Minibinder design against an Apea-like HEPN domain-containing protein from the Terrabacteria group

Target: MRVNSIQLYIDETKKCLANGNNLAALIVALTIPDICGKVLYPNDKTAERYKKWFDSYIGDYEQSSLEKEKPESERMPYMSGDVFYKLRCSMLHEGTDDISSKIQVDNFNLLFGKSGRLESKSIEPRIGYMPDGTIGVIEKVITWNINVYQLCEKILWSAEAFLKNECPDATKIPTIQIYPEIPSIFIVKK

Starting binder: MTLEELEALYRDLMANGTAAELDAGVELYKGELAKLKPFSPDWKAVHKMVFRLMDRSFIVKGQ

Here is the predicted structure of the unmutated complex.
Amino acid sequence: MRVNSIQLYIDETKKCLANGNNLAALIVALTIPDICGKVLYPNDKTAERYKKWFDSYIGDYEQSSLEKEKPESERMPYMSGDVFYKLRCSMLHEGTDDISSKIQVDNFNLLFGKSGRLESKSIEPRIGYMPDGTIGVIEKVITWNINVYQLCEKILWSAEAFLKNECPDATKIPTIQIYPEIPSIFIVKK
Amino acid sequence: MTLEELEALYRDLMANGTAAELDAGVELYKGELAKLKPFSPDWKAVHKMVFRLMDRSFIVKGQ
């Protein structure tokens, strides 16, 4: 039987979260925008369609108005398609969550608590010797923590909203073939 | 509900809501969102409120 892969990935992510398989949940969830993006933007490159879908359903609502008023070079990262495409690639291809250098923060951490802060950002001054030999602020240490349950919940709800709002034709959604587990050789001999 | 009514309830939930009230609010606002034209200004405003209520629920649960 062929199954709608977007709904299948949503359901698998929910099962993983319910069972405490949080790494598997995150990995499956991070690939949902790949599938939704391909449905909506089939002619765009993989990174571009991921970011477009993620931003339209999630990222556009995560950046604060105060951050938008700053020069781009001064803005903190936020839950954008660019960030999570980088995390998705890092986890799938390199087996690591460390994207700090790719998103210009000093520390990037995934949190697995079922409650508490969705995300937290801190900027801490680092004290040291200036080039002229005096003591001062030599840099600012940026730490960003993201709660995995909340990230997954936002992705899951956004994928469900995508299916409702855009009602994509079932022929445009990728499918996965599910075979019965019963081997035909045992059925014949019994 | 009108947008004005949704904004007033939103402010009350954010200020005074228990975790249970915030979770019920998230479901209420998702239902109201489904009535709106996707990506219209009202849809975007309510969509943002859903995310903020979800965030607030997580914060309250961690206290």

Nothing was measured in the lab: the structures and the effect of every replacement are computer predictions.

Round 1. D55Y and I59V were made in the third helix of the starting binder, the first baseline. D55 formed a salt bridge with target K154 and a hydrogen bond with Q150, close to the like-charged E62, while I59 had no steady contact. The pair was expected to hurt badly. The model could not place the variant reliably, perhaps because tyrosine cannot supply the charge that paired with K154.

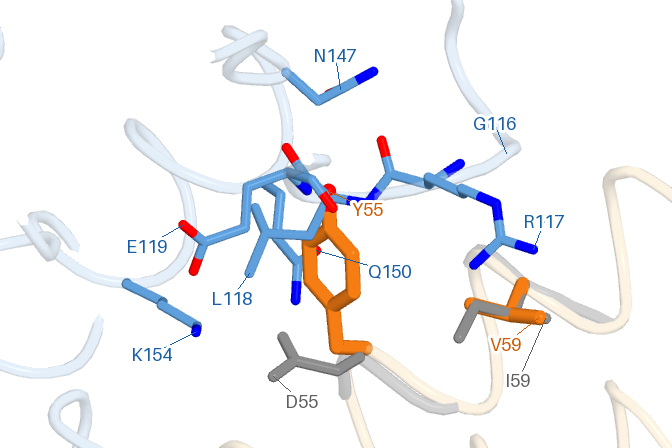
D55Y and I59V overlaid on the baseline pose near target Q150 and K154, with old side chains gray, new ones orange and target residues blue. In every panel, a dashed line is a polar contact in that particular model; only those that persist from model to model count as bonds in the text.

Round 2. K44I and H47L changed two helix 3 residues that lay against target Y61. H47 also touched target W157 and hydrogen-bonded to the backbone of Y57. This was expected to hurt greatly, and the binding mode became uncertain. Leucine's side chain cannot make that hydrogen bond, which may have contributed.

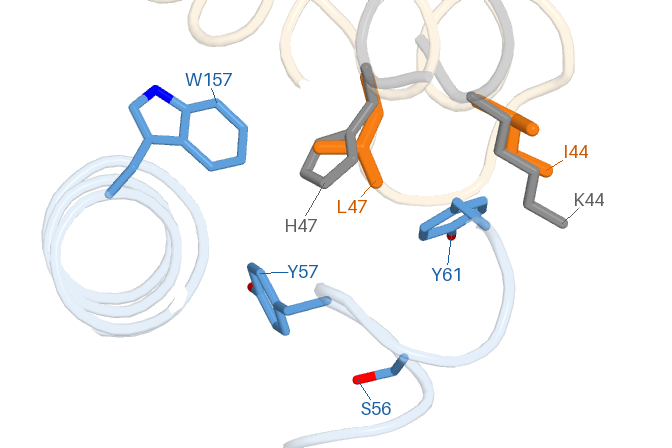
H47L and K44I beside target Y57, Y61 and W157.

Round 3. F51L and M54F came next, also in helix 3. F51 sat among target I58, Y61, K154 and W157, and M54 rested on E153 and K154. A large loss was expected, with no dependable pose. Shrinking one side chain while stiffening and enlarging its neighbor may have spoiled the fit, though either could have been responsible.

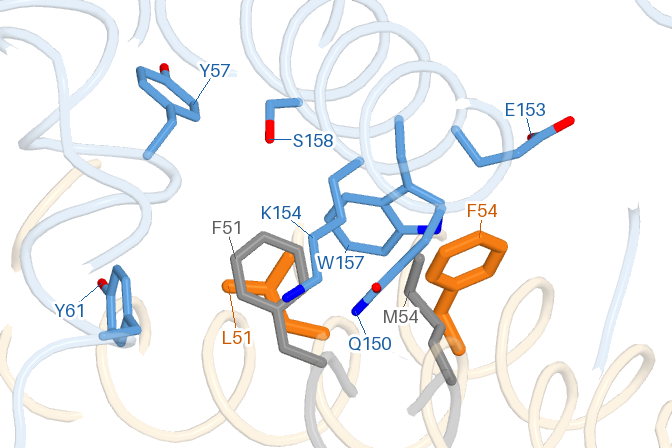
F51L and M54F with target Y61, E153, K154 and W157.

Round 4. K30Y replaced a helix 2 lysine lying on target W157, and F39P a loop residue covering target S56 and Y57. Together they were expected to hurt severely. No clear arrangement emerged. Proline offers less surface than phenylalanine and restricts the backbone, so the loop may have lost its hold.

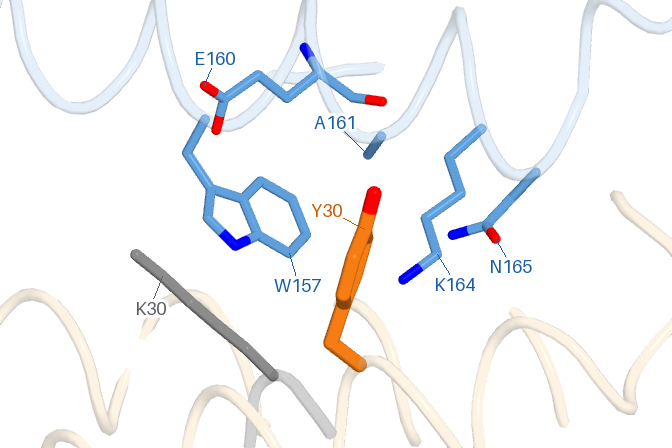
K30Y near target W157, E160 and A161.

Round 5. H47S and K48A shortened adjacent helix 3 side chains. H47 bonded to the target's Y57 backbone and touched Y61 and W157, whereas K48 only grazed Y61. The variant was expected to hurt. It settled elsewhere, with S47 hydrogen-bonding to the backbone of target Y129 and A48 brushing R126, I127, G128 and I138. Serine was probably too short to maintain the original contacts.

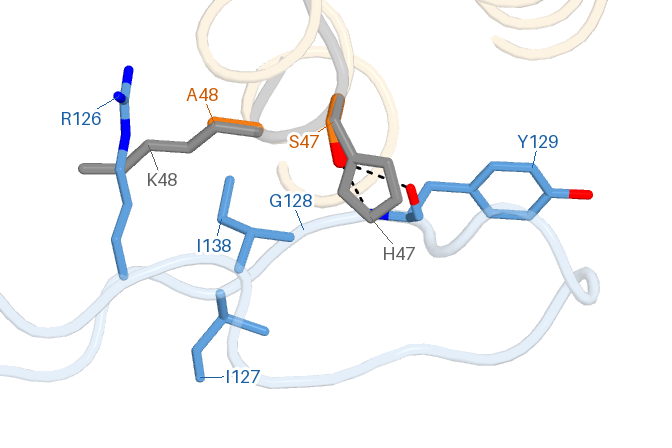
H47S and K48A, with the baseline binder superposed, near target R126, I127 and Y129.

Round 6. K44V altered a contact with target Y61, and F51I removed the ring between target Y61, K154 and W157. These replacements were expected to hurt considerably, and the binder found no convincing position. Both new residues branch close to the backbone, which may have suited the helix and its packing poorly.

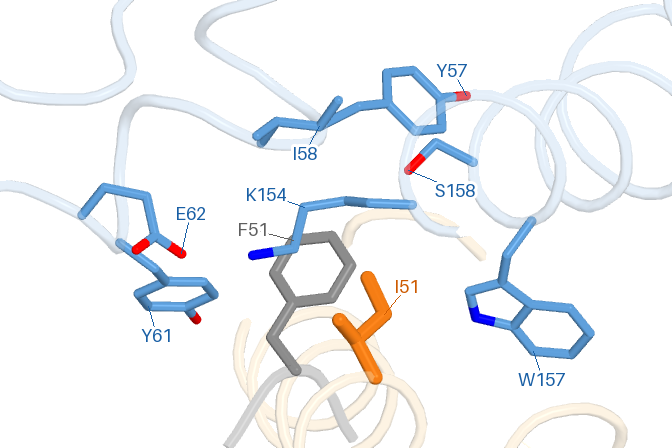
F51I among target I58, Y61, K154 and W157.

Round 7. K48R kept the charge of a residue at the edge of target Y61, while F51W enlarged the ring beside target I58, K154 and W157. The combination was expected to hurt heavily. The complex was left poorly defined, possibly because tryptophan was too bulky for that space.

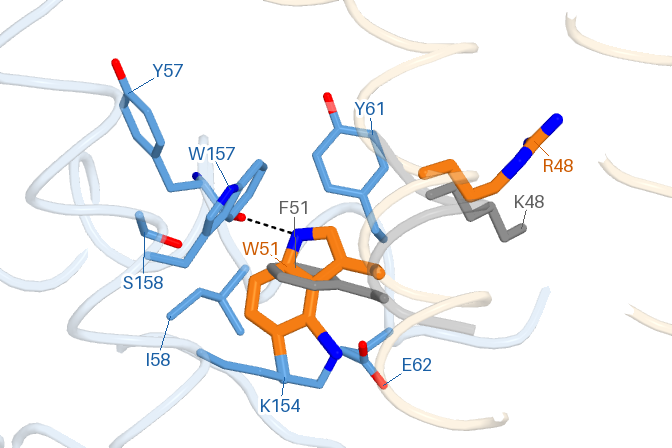
F51W and K48R near target Y61, E62 and W157.

Round 8. F51M was paired with F58Y. F51 packed between target Y61 and W157, while F58, late in helix 3, lay on target K114, S115 and N147 and made a backbone hydrogen bond with G116. Both replacements were chemically mild, yet they were expected to hurt a great deal. With no reliable pose, the contacts offered no explanation.

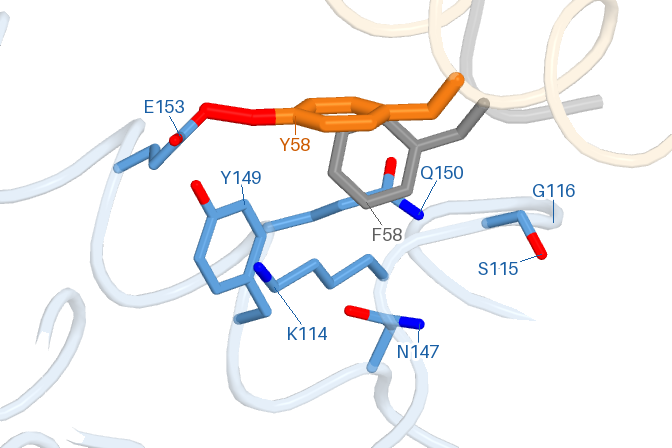
F58Y beside target K114, S115, G116 and N147.

Round 9. H47R and F58L changed the histidine bonded to target Y57 and the phenylalanine on the target's K114–G116 loop. The pair was expected to help greatly and became the baseline. R47 kept the backbone bond, packed against target Y57, Y61 and W157, and added a hydrogen bond to S158 and a salt bridge with E166. L58 lay on target L118, Y149 and Q150. Binder R52 lost both its salt bridge with target E62 and its proximity to the like-charged K154. Arginine's long stem and polar tip plausibly suited an aromatic surface with polar groups beyond it, but neither replacement was tested alone.

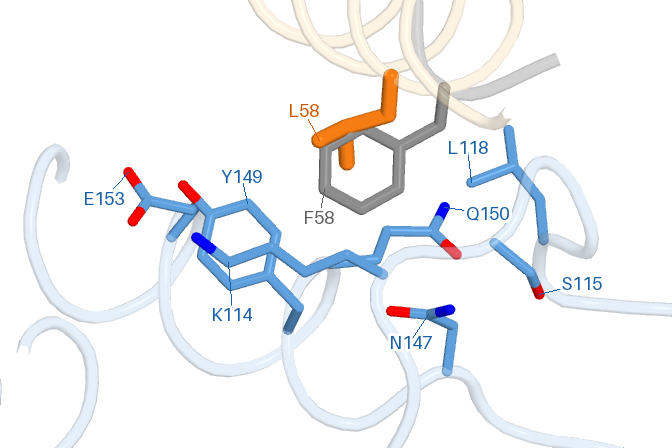
F58L near target L118, Y149 and Q150.

Round 10. R47S and F51W were tried on this baseline, where R47 reached target Y57, S158 and E166, and F51 packed on Y61 and W157. They were expected to hurt sharply. The binder relocated, with S47 bonding to the backbone of target Y129 and W51 resting on I127, G128 and I135. The similar move in round 5 suggested that serine at 47 favored this other surface.

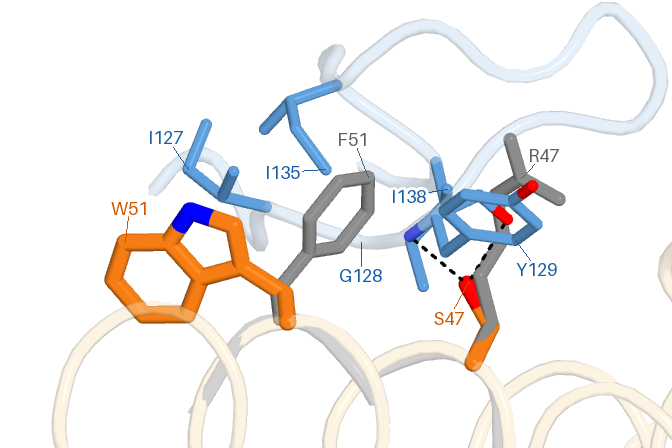
F51W and R47S, with the baseline binder superposed, near target I127, Y129 and I135.

Round 11. R47I and F51W replaced the same two binder residues, both in contact with target Y61 and W157. The expected harm was again large, this time without a trustworthy pose. Isoleucine lacks arginine's reach and polar tip, and tryptophan may have added crowding.

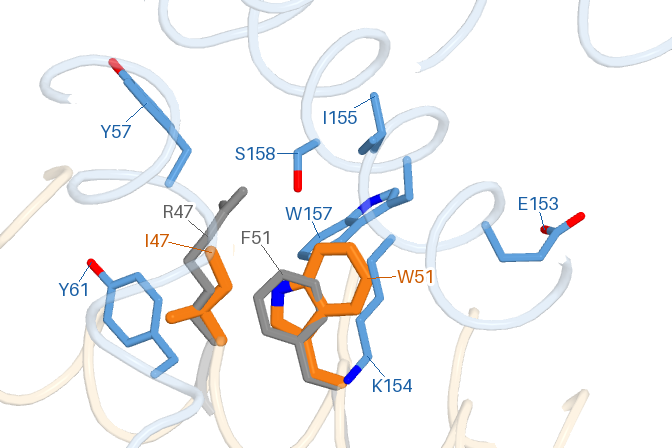
F51W and R47I overlaid on the baseline pose near target Y57, Y61 and W157.

Round 12. L33Y in helix 2 and F51R in helix 3 changed two residues that packed on target W157. This was expected to hurt badly, and the binder's placement became unclear. Arginine at 51 would have put a positive charge in a largely nonpolar spot next to target K154, a possible cause.

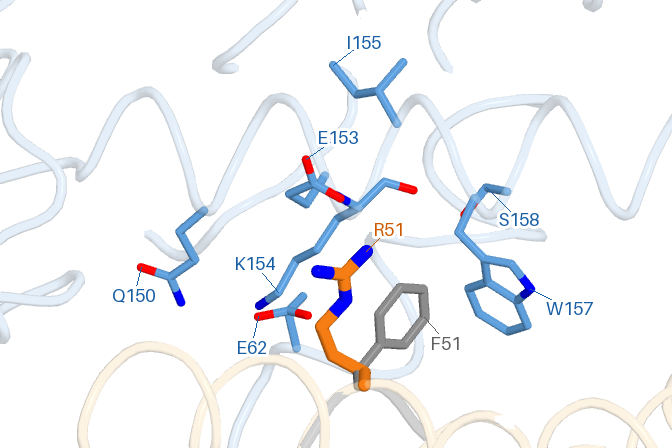
F51R overlaid on the baseline pose near target K154 and W157.

Round 13. F39T changed the loop residue on target S56 and Y57, and K48S a light contact with target Y61. The two were expected to hurt substantially. The binder shifted, and T39 made no lasting contact, although S48 still grazed Y61. Binder W43 came off target Y57 and binder K44 off Y61, suggesting that F39 had anchored this end of the interface.

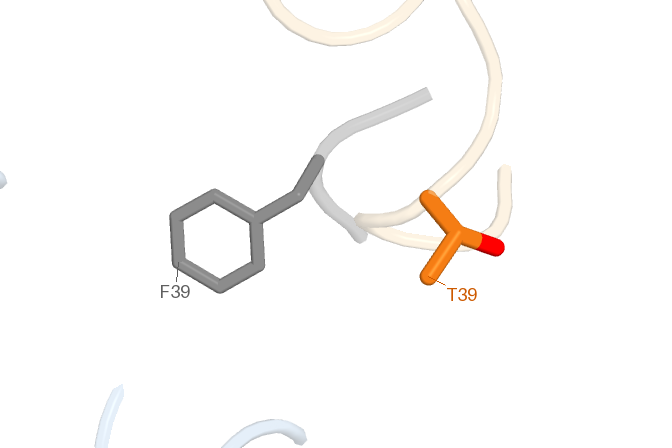
F39T with the baseline binder superposed and no target residue near enough to draw.

Round 14. W43R replaced the helix 3 tryptophan on target Y57, and K48L the lysine skimming target Y61. A major setback was expected, and no firm pose was obtained. Losing the broad ring against Y57 seemed the likelier cause, since K48 had touched so little.

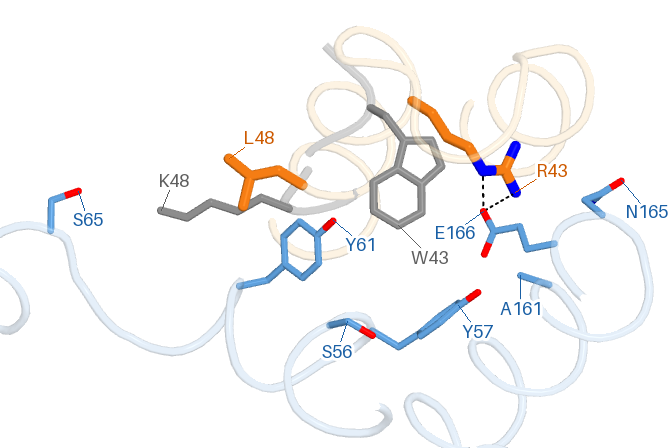
W43R and K48L near target S56, Y57 and Y61.

Round 15. L33N and F51L changed two residues on target W157, with F51 also touching target I58, Y61 and K154. This pair was expected to help and was carried forward as the baseline. N33 stayed on W157, and L51 kept all those neighbors except I58. Binder R52 regained its salt bridge with target E62 and its closeness to K154, while binder R47 lost its bridge with E166. The contacts did not clearly explain the gain. Because F51L had also appeared in round 3, its effect probably depended on the accompanying residues.

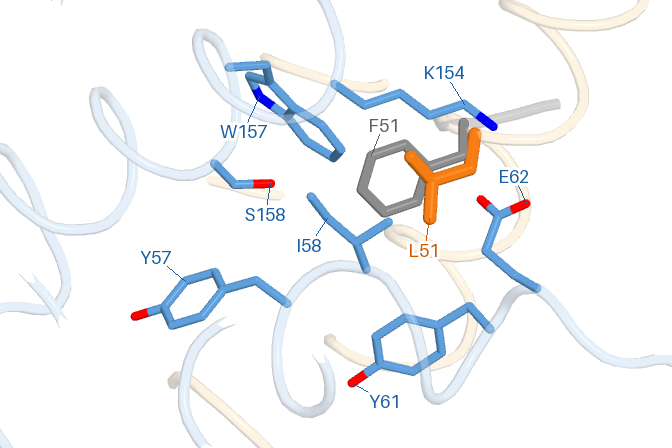
F51L among target Y61, K154 and W157.

Round 16. N33I and R47M put nonpolar residues in place of the asparagine on target W157 and the arginine bonded to target Y57 and S158. They were expected to hurt severely, leaving the docking uncertain. Methionine is long but cannot donate those hydrogen bonds, which again pointed to a need for a polar tip at 47.

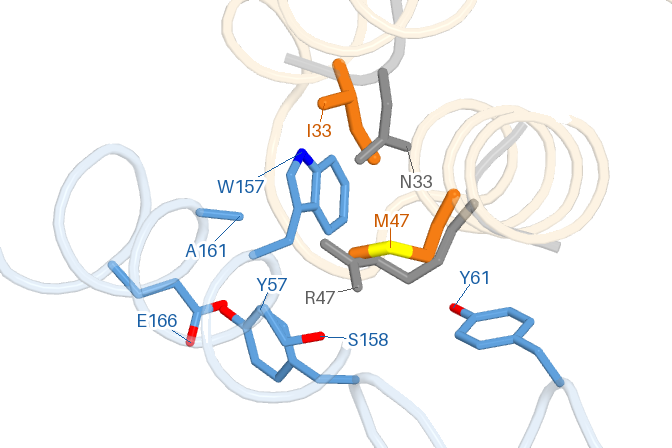
R47M and N33I near target Y57, W157 and S158.

Round 17. K44F changed a contact with target Y61, and L58P one with target Q150. The variant was expected to hurt greatly. F44 still lay on Y61, but P58 had no steady partner, and binder F39 left target S56. New contacts from binder M54 to target W157 and binder V60 to target K114 did not compensate. Proline may have disrupted the end of helix 3.

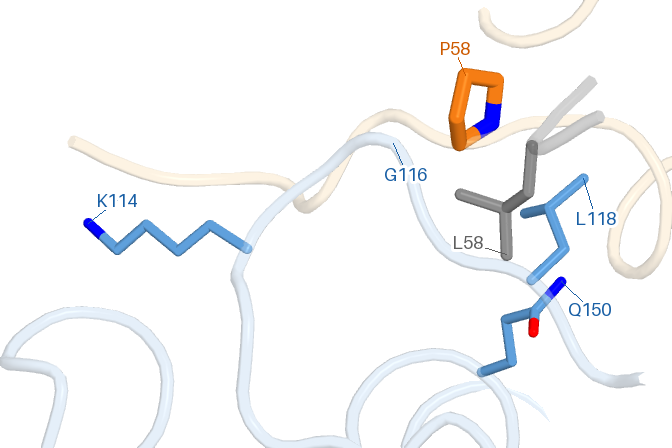
L58P near target K114, L118 and Q150.

The best design was that of round 15, carrying L33N, H47R, F51L and F58L. It was predicted to be far better than the start, with a confidently modelled interface.

Final binder: MTLEELEALYRDLMANGTAAELDAGVELYKGENAKLKPFSPDWKAVRKMVLRLMDRSLIVKGQ

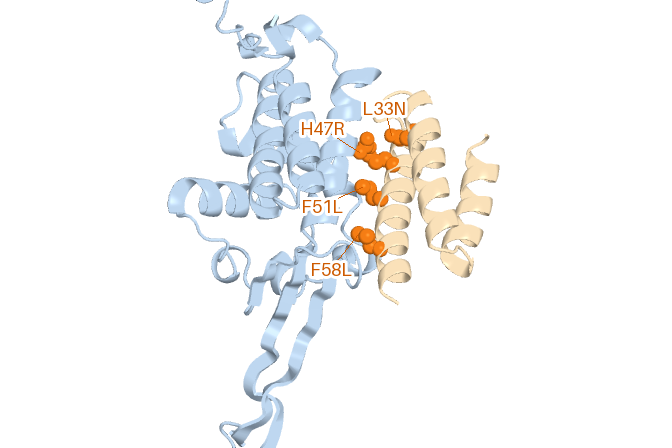
The final complex, with the target pale blue, the binder pale orange and the side chains that differ from the start as orange spheres.

The predictions favored a binder whose third helix covered the target's aromatic patch of Y57, Y61 and W157. At binder position 47 they favored arginine, which could both pack there and hydrogen-bond to target Y57 and S158. They also favored aromatic F39 and W43 against target Y57, leucine or phenylalanine at 51, and K30, N33 and V50 around target W157. Farther along, the preferred design placed M54 on target E153 and K154 and L58 on Q150, with D55 and R52 pairing with target K154 and E62.

The predictions disfavored variants with serine or purely nonpolar residues at 47, tryptophan or arginine at 51, proline at 39 or 58, or loss of K44, the rings at 39 and 43, or the charge at 55. Every round changed two residues, so these preferences for single positions remained inferences.